Fitting a minibinder to the CH domain of calponin-2

A binder that covers a mixed protein surface must bury nonpolar side chains without depriving nearby charges of water or a partner. The site considered here, on the calponin-homology (CH) domain of the human actin-binding protein calponin-2, sets tryptophan, leucine and valine among glutamates and a lysine. All structures and effects described here are computed predictions, not measurements.

Target sequence: PQKEAELRTWIEGLTGLSIGPDFQKGLKDGTILCTLMNKLQPGSVPKINRSMQNWHQLENLSNFIKAMVSYGMNPVDLFEANDLFESGNMTQVQVSLLALAGKAK

Starting minibinder, 63 residues: NFNEEDEADGGLNPGERARQLREVMAFIRRLMRMLRNSKSPDARIVLRRLIREFESFYRKMAQ

Backbone model:
Amino acid sequence: PQKEAELRTWIEGLTGLSIGPDFQKGLKDGTILCTLMNKLQPGSVPKINRSMQNWHQLENLSNFIKAMVSYGMNPVDLFEANDLFESGNMTQVQVSLLALAGKAK
Amino acid sequence: NFNEEDEADGGLNPGERARQLREVMAFIRRLMRMLRNSKSPDARIVLRRLIREFESFYRKMAQ
């Protein structure tokens, strides 16, 4: 809960977007996270899908993950798209976002 | 539901499913091309993981 609150403050502050009451559901379509990466490294995610189709949202997440690699993240700190999209491993999602925040400082 | 078939009544008729399957396969092929051309070990690890993940999604959608 404390780590999630810190991430909310950081992500919402940088993007100007609201995640909403459910952390997983708010991030699952990938739009906020792709926006975050463009704030950290302009142009890193040039296309963000605004579709409700599952595969478009998963593509957003994959593009976010690729952008984190380009930003210099260690693969062991990354999450897989389904970790977030299907709540498969929200702990790893938090680990990844905390590592990203640490790298951005 | 990346790993399980959901009831997908809300938007996937057979023609639309076929189109999406073609688009996902095209995306997988782009990832494979990126993997073939990548010399970065970290990028290759992540690309292999993404390819596997989307191949699984493809198989689930095709069922």

From the binder's second helix, Gln20, Glu23, Val24 and Phe27 gather around target Trp55. Its third helix runs from target Pro75 and Val69 toward Leu58.

The first design makes the mutations E5D and F54H, which severely impair predicted binding. Binder Glu5 has no steady contact, whereas Phe54 rests against target Leu58 and Ser62. The mutant cannot be placed reliably. A polar histidine may suit this spot poorly, though the two mutations are not tested separately.

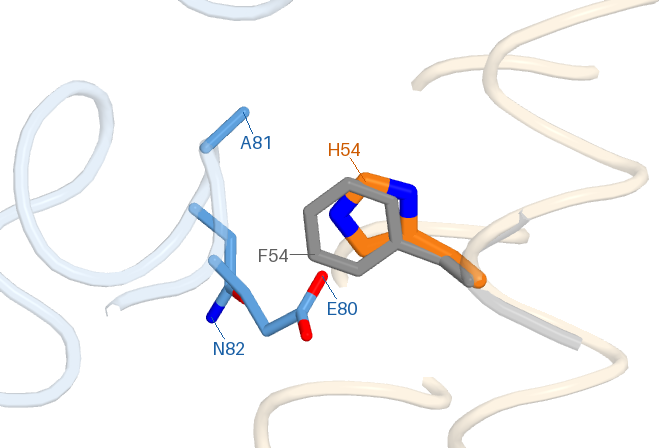
F54H near target Glu80, Ala81 and Asn82, with the old binder laid onto the new pose, the old side chain gray, the new one orange and target residues blue. Only one of the repeated predictions is pictured each time, with dashes for its possible hydrogen bonds; some don't hold up in repeat predictions, and the text doesn't count them.

The predicted outcome for V24M with E53K, compared with the start, is a large loss. Binder Val24 originally touches target Trp55, and Glu53 hydrogen-bonds to the backbone of target Ala81 and Asn82. Lysine might be expected to suit nearby target Glu80, but no dependable arrangement emerges, and either mutation could be responsible.

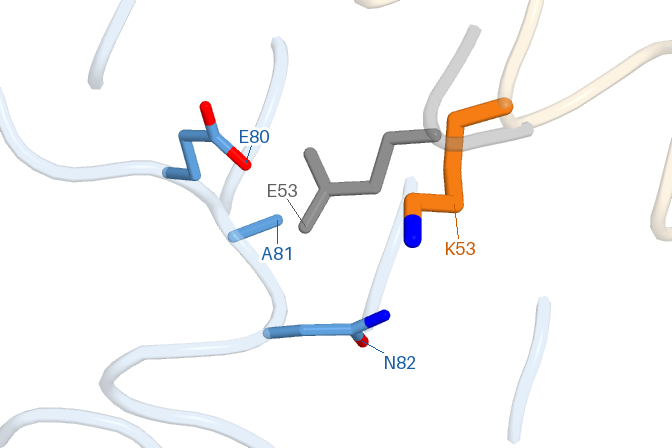
E53K beside target Glu80, Ala81 and Asn82.

E23I alone gives a steep fall in predicted affinity. Binder Glu23 both lies against target Trp55 and hydrogen-bonds to it. Isoleucine cannot make that side-chain bond, which may contribute, but the mutant's placement is too uncertain to show a cause.

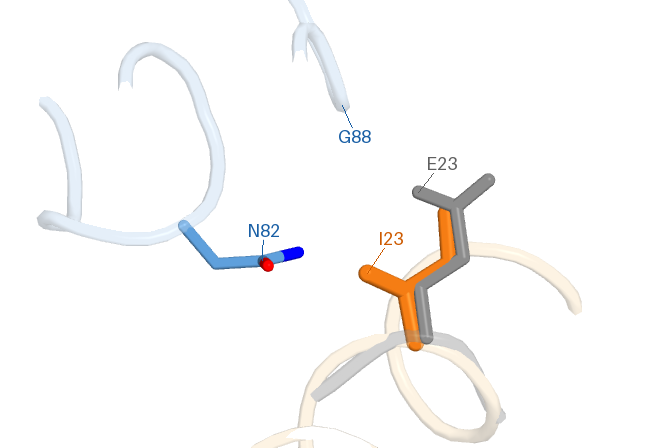
E23I with target Asn82 and Gly88, the old binder laid onto the new pose.

With N1R and V24Y, the binder's modelled hold loosens greatly. Binder Asn1 only grazes target Asn54, while Val24 sits against target Trp55. Tyrosine may be too bulky there, although no trustworthy structure confirms it.

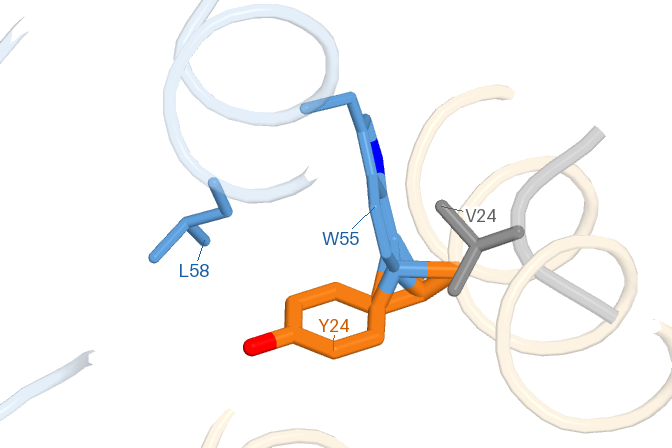
V24Y beside target Trp55 and Leu58.

Carrying R30Y, A43Y and R49I, the binder is expected to attach less firmly. Its Arg30 and Ala43 originally brush target Glu59 and Val69, respectively, and its Arg49 hydrogen-bonds to the backbone of target Pro75. Removing that donor or adding two large rings could hurt; the new contacts are unresolved.

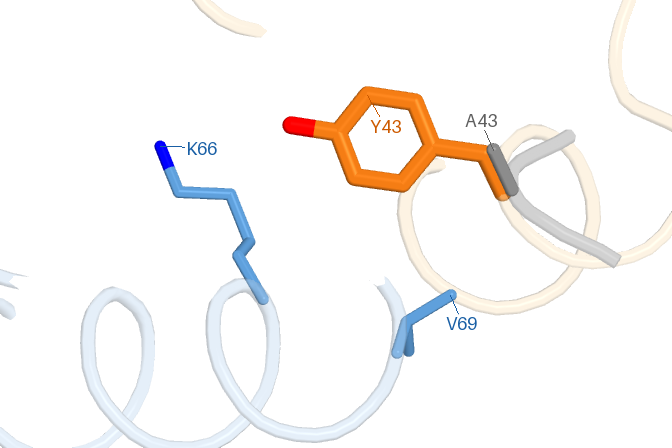
A43Y beside target Lys66 and Val69.

When Q20Y and V46I enter the starting design, predicted binding declines sharply. Binder Gln20 hydrogen-bonds to target Gln53 and touches Trp55, while binder Val46 nestles among target Val69, Pro75 and Leu78. Either fit may be disturbed, but the mutant has no clear docking position.

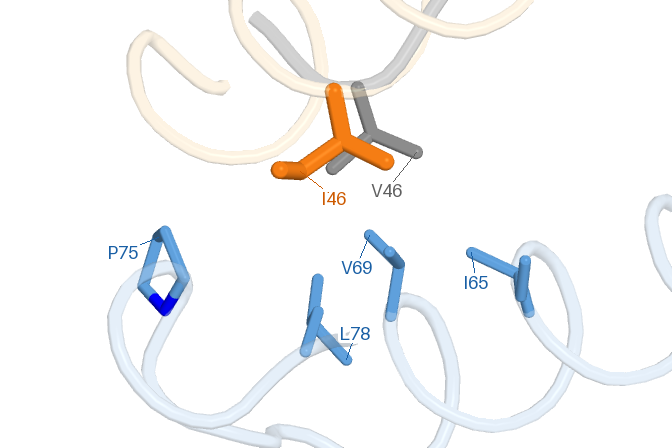
V46I among target Ile65, Val69, Pro75 and Leu78.

Swapped into the starting design, M34E greatly boosts predicted binding. Binder Met34 scarcely reaches target Lys66, whereas glutamate forms a salt bridge with it. This charge pairing probably explains the gain, which comes even though binder Gln20 slips off target Trp55. The M34E mutant becomes the best design so far.

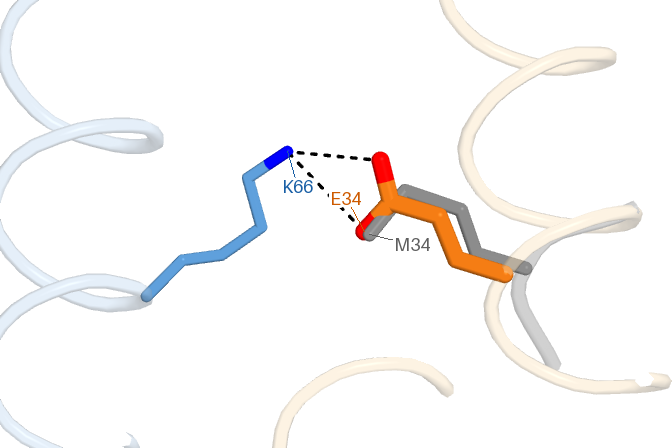
M34E beside target Lys66.

The computed outcome for A8E, G11M and D42A, added to that design, is a wash. Binder loop positions 8 and 11 make no lasting contact before or after. Ala42 touches target Pro75 as aspartate does, suggesting that this contact needs no charge. Contacts gained elsewhere, including binder Ile45 against target Pro75, bring no net benefit, and the mutations are dropped.

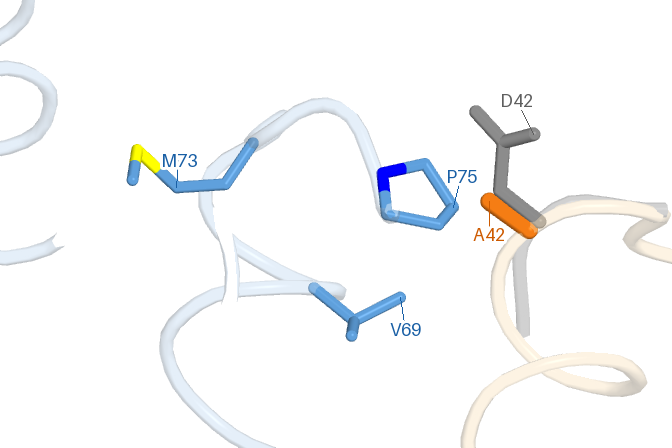
D42A near target Val69, Met73 and Pro75.

E7P with E53F leaves predicted affinity about level. Binder position 7 stays out of the interface. Phe53 removes a negative charge from beside target Glu80 and lies against target Leu58, Ala81 and Asn82. However, the glutamate's hydrogen bonds to the target backbone disappear, as does that of binder Arg49. Gains and losses may cancel, and neither mutation is kept.

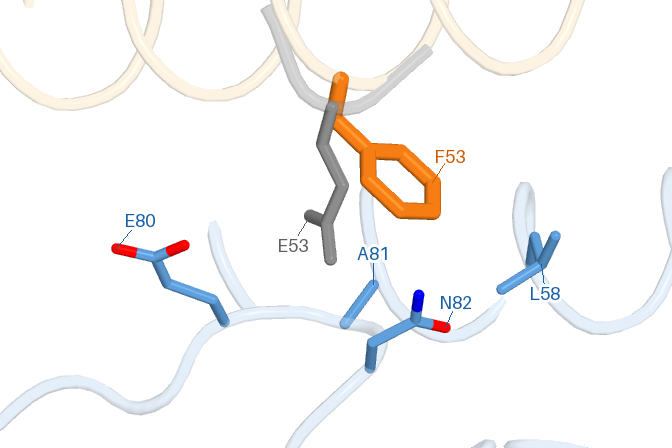
E53F among target Leu58, Glu80, Ala81 and Asn82.

With D42Y, V46L and R49E, the modelled hold becomes far looser. All three original binder residues contact target Pro75, and the mutant has no reliable placement. Glu49 cannot donate arginine's hydrogen bond and might repel target Glu80, but its effect is not isolated.

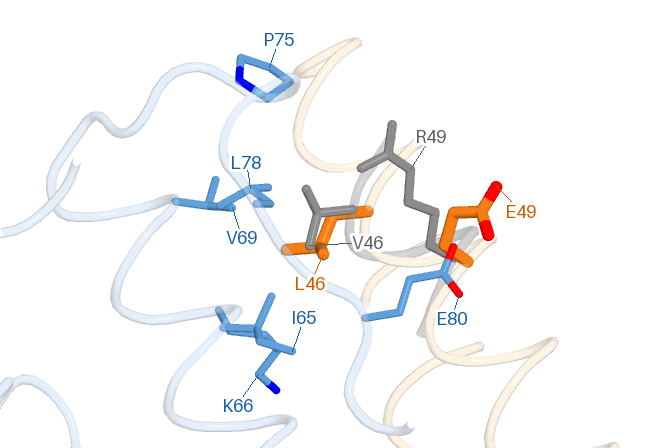
V46L and R49E near target Val69, Pro75, Leu78 and Glu80.

Carrying A8E and F57Y, the binder is predicted to attach about as firmly as the best design so far. Its position 8 still lacks a steady partner, and Tyr57 covers target Trp55 and Leu58 much as phenylalanine does. A salt bridge appears between binder Arg30 and target Glu59 without evident benefit. This design is set aside.

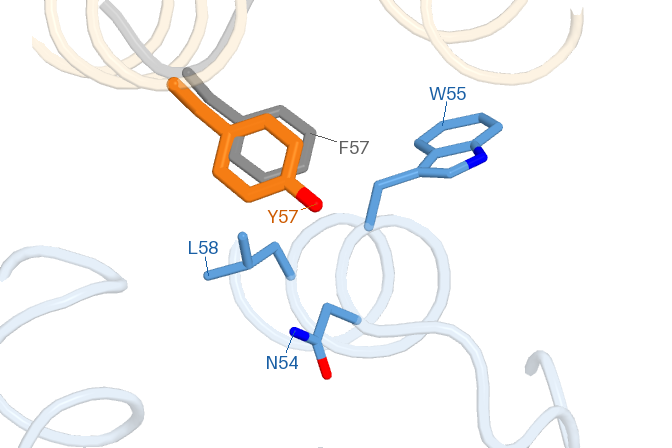
F57Y beside target Asn54, Trp55 and Leu58.

When E53F and F57Y are introduced together, predicted binding improves. Binder Phe53 again meets target Leu58, Ala81 and Asn82, while Tyr57 keeps its ring contacts and now hydrogen-bonds to the backbone of target Trp55. Binder Arg49 retains its bond, and Arg30 pairs with target Glu59. Neither mutation brings a gain in its earlier combination, so the rings, a helical turn apart, may cooperate around target Leu58. Both join M34E in the best design so far.

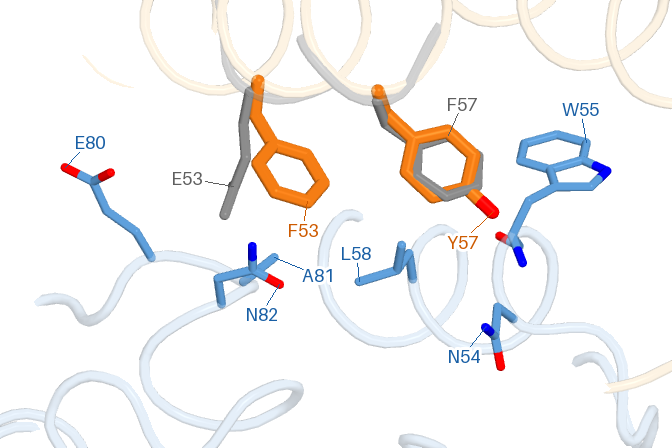
E53F and F57Y near target Trp55, Leu58, Ala81 and Asn82.

Swapped into this design, I45L and V46M hardly alter predicted binding. Binder Leu45 meets target Pro75 more fully than isoleucine does, and Met46 trades that proline for target Lys66 and Leu78 while keeping Val69. Lost hydrogen bonds from binder Gln20 and Tyr57 may offset the added packing. Neither mutation is retained.

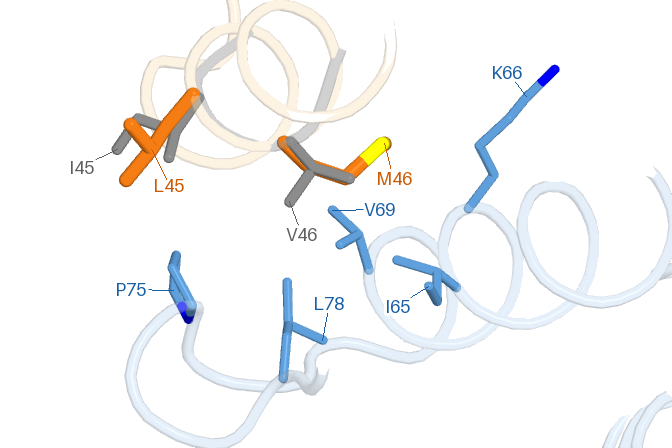
V46M and I45L near target Lys66, Val69, Pro75 and Leu78.

The predicted outcome for E7Q, F53M and Y57M, against the best design so far, is a loss. Binder position 7 remains unengaged. Met53 keeps only target Ala81, and Met57 only target Trp55, without the hydrogen bond. Both lose target Leu58, suggesting that these flexible chains cover it less well than the rings.

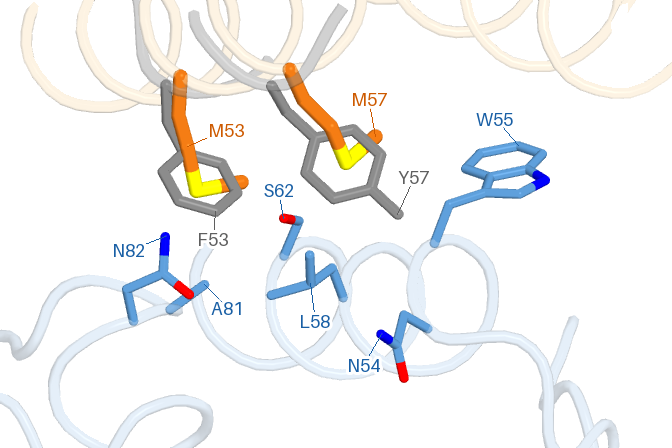
F53M and Y57M near target Trp55, Leu58, Ala81 and Asn82.

F53I with F54I gives roughly equal predicted affinity. Binder Ile53 exchanges the ring's contacts for target Glu80, while Ile54 keeps target Leu58 and trades Ser62 for Trp55. Binder residues 6, 8 and 9 gain contacts around target Met52 and Asn54, perhaps compensating as binder Glu23 leaves target Trp55. These mutations are not carried forward.

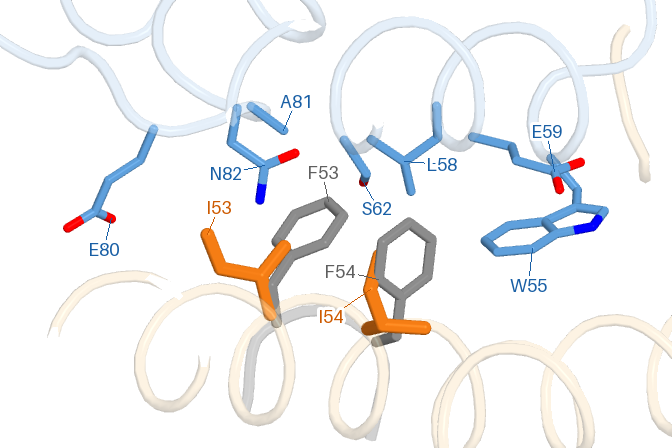
F54I and F53I near target Trp55, Leu58, Ser62 and Glu80.

With E7A, V46A and F54L, the modelled hold tightens. Binder position 7 still has no steady contact, Ala46 keeps target Val69 but releases Pro75, and binder position 54 shifts from target Leu58 and Ser62 to Trp55. Binder Phe27 gains contact with target Asn63, and Glu34 settles against target Lys66, although the binder's Arg30 salt bridge and Tyr57 hydrogen bond are lost. Smaller side chains may let the helices seat differently, but no single mutation can be credited.

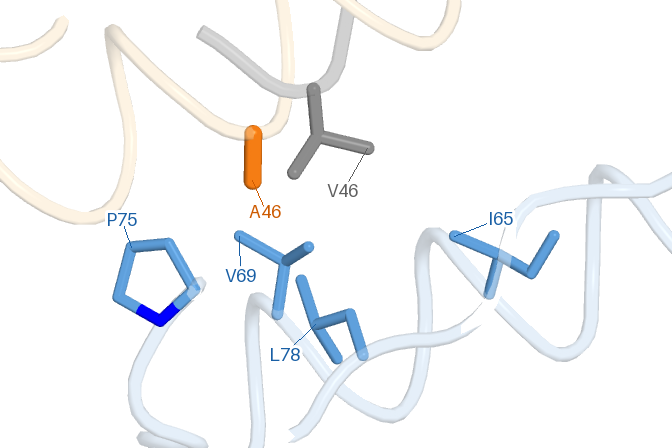
V46A among target Ile65, Val69, Pro75 and Leu78.

This design is the best overall. It carries E7A, M34E, V46A, E53F, F54L and F57Y, and is predicted to bind far better than the start.

Final sequence: NFNEEDAADGGLNPGERARQLREVMAFIRRLMRELRNSKSPDARIALRRLIRFLESYYRKMAQ

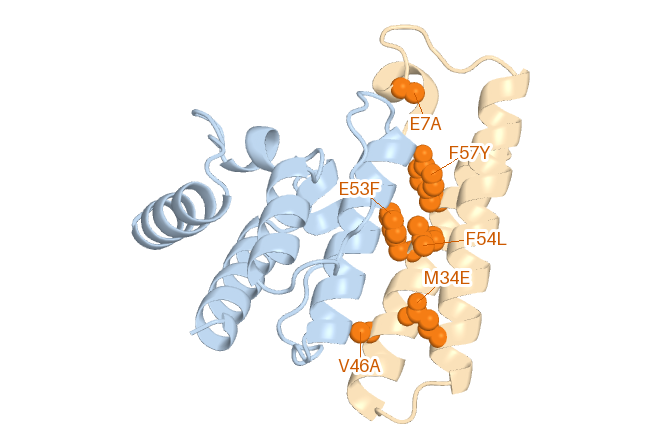
The final complex, with the target pale blue, the binder pale orange and side chains that differ from the start as orange spheres.

The predictions favor, most clearly, a glutamate at binder position 34 to pair with target Lys66. They also favor surrounding target Trp55 with the binder's polar Gln20 and Glu23 and nonpolar Val24, Phe27 and Leu54, and covering target Leu58 with aromatic rings at binder positions 53 and 57. Near target Val69 and Pro75, the preferred binder has a small nonpolar residue at 46 and keeps Arg49 as a hydrogen-bond donor.

They argue against isoleucine at binder position 23. Less certainly, because these mutations come in combinations, they disfavor bulky residues at 24, histidine at 54, lysine at 53, paired methionines at 53 and 57, and replacing Arg49.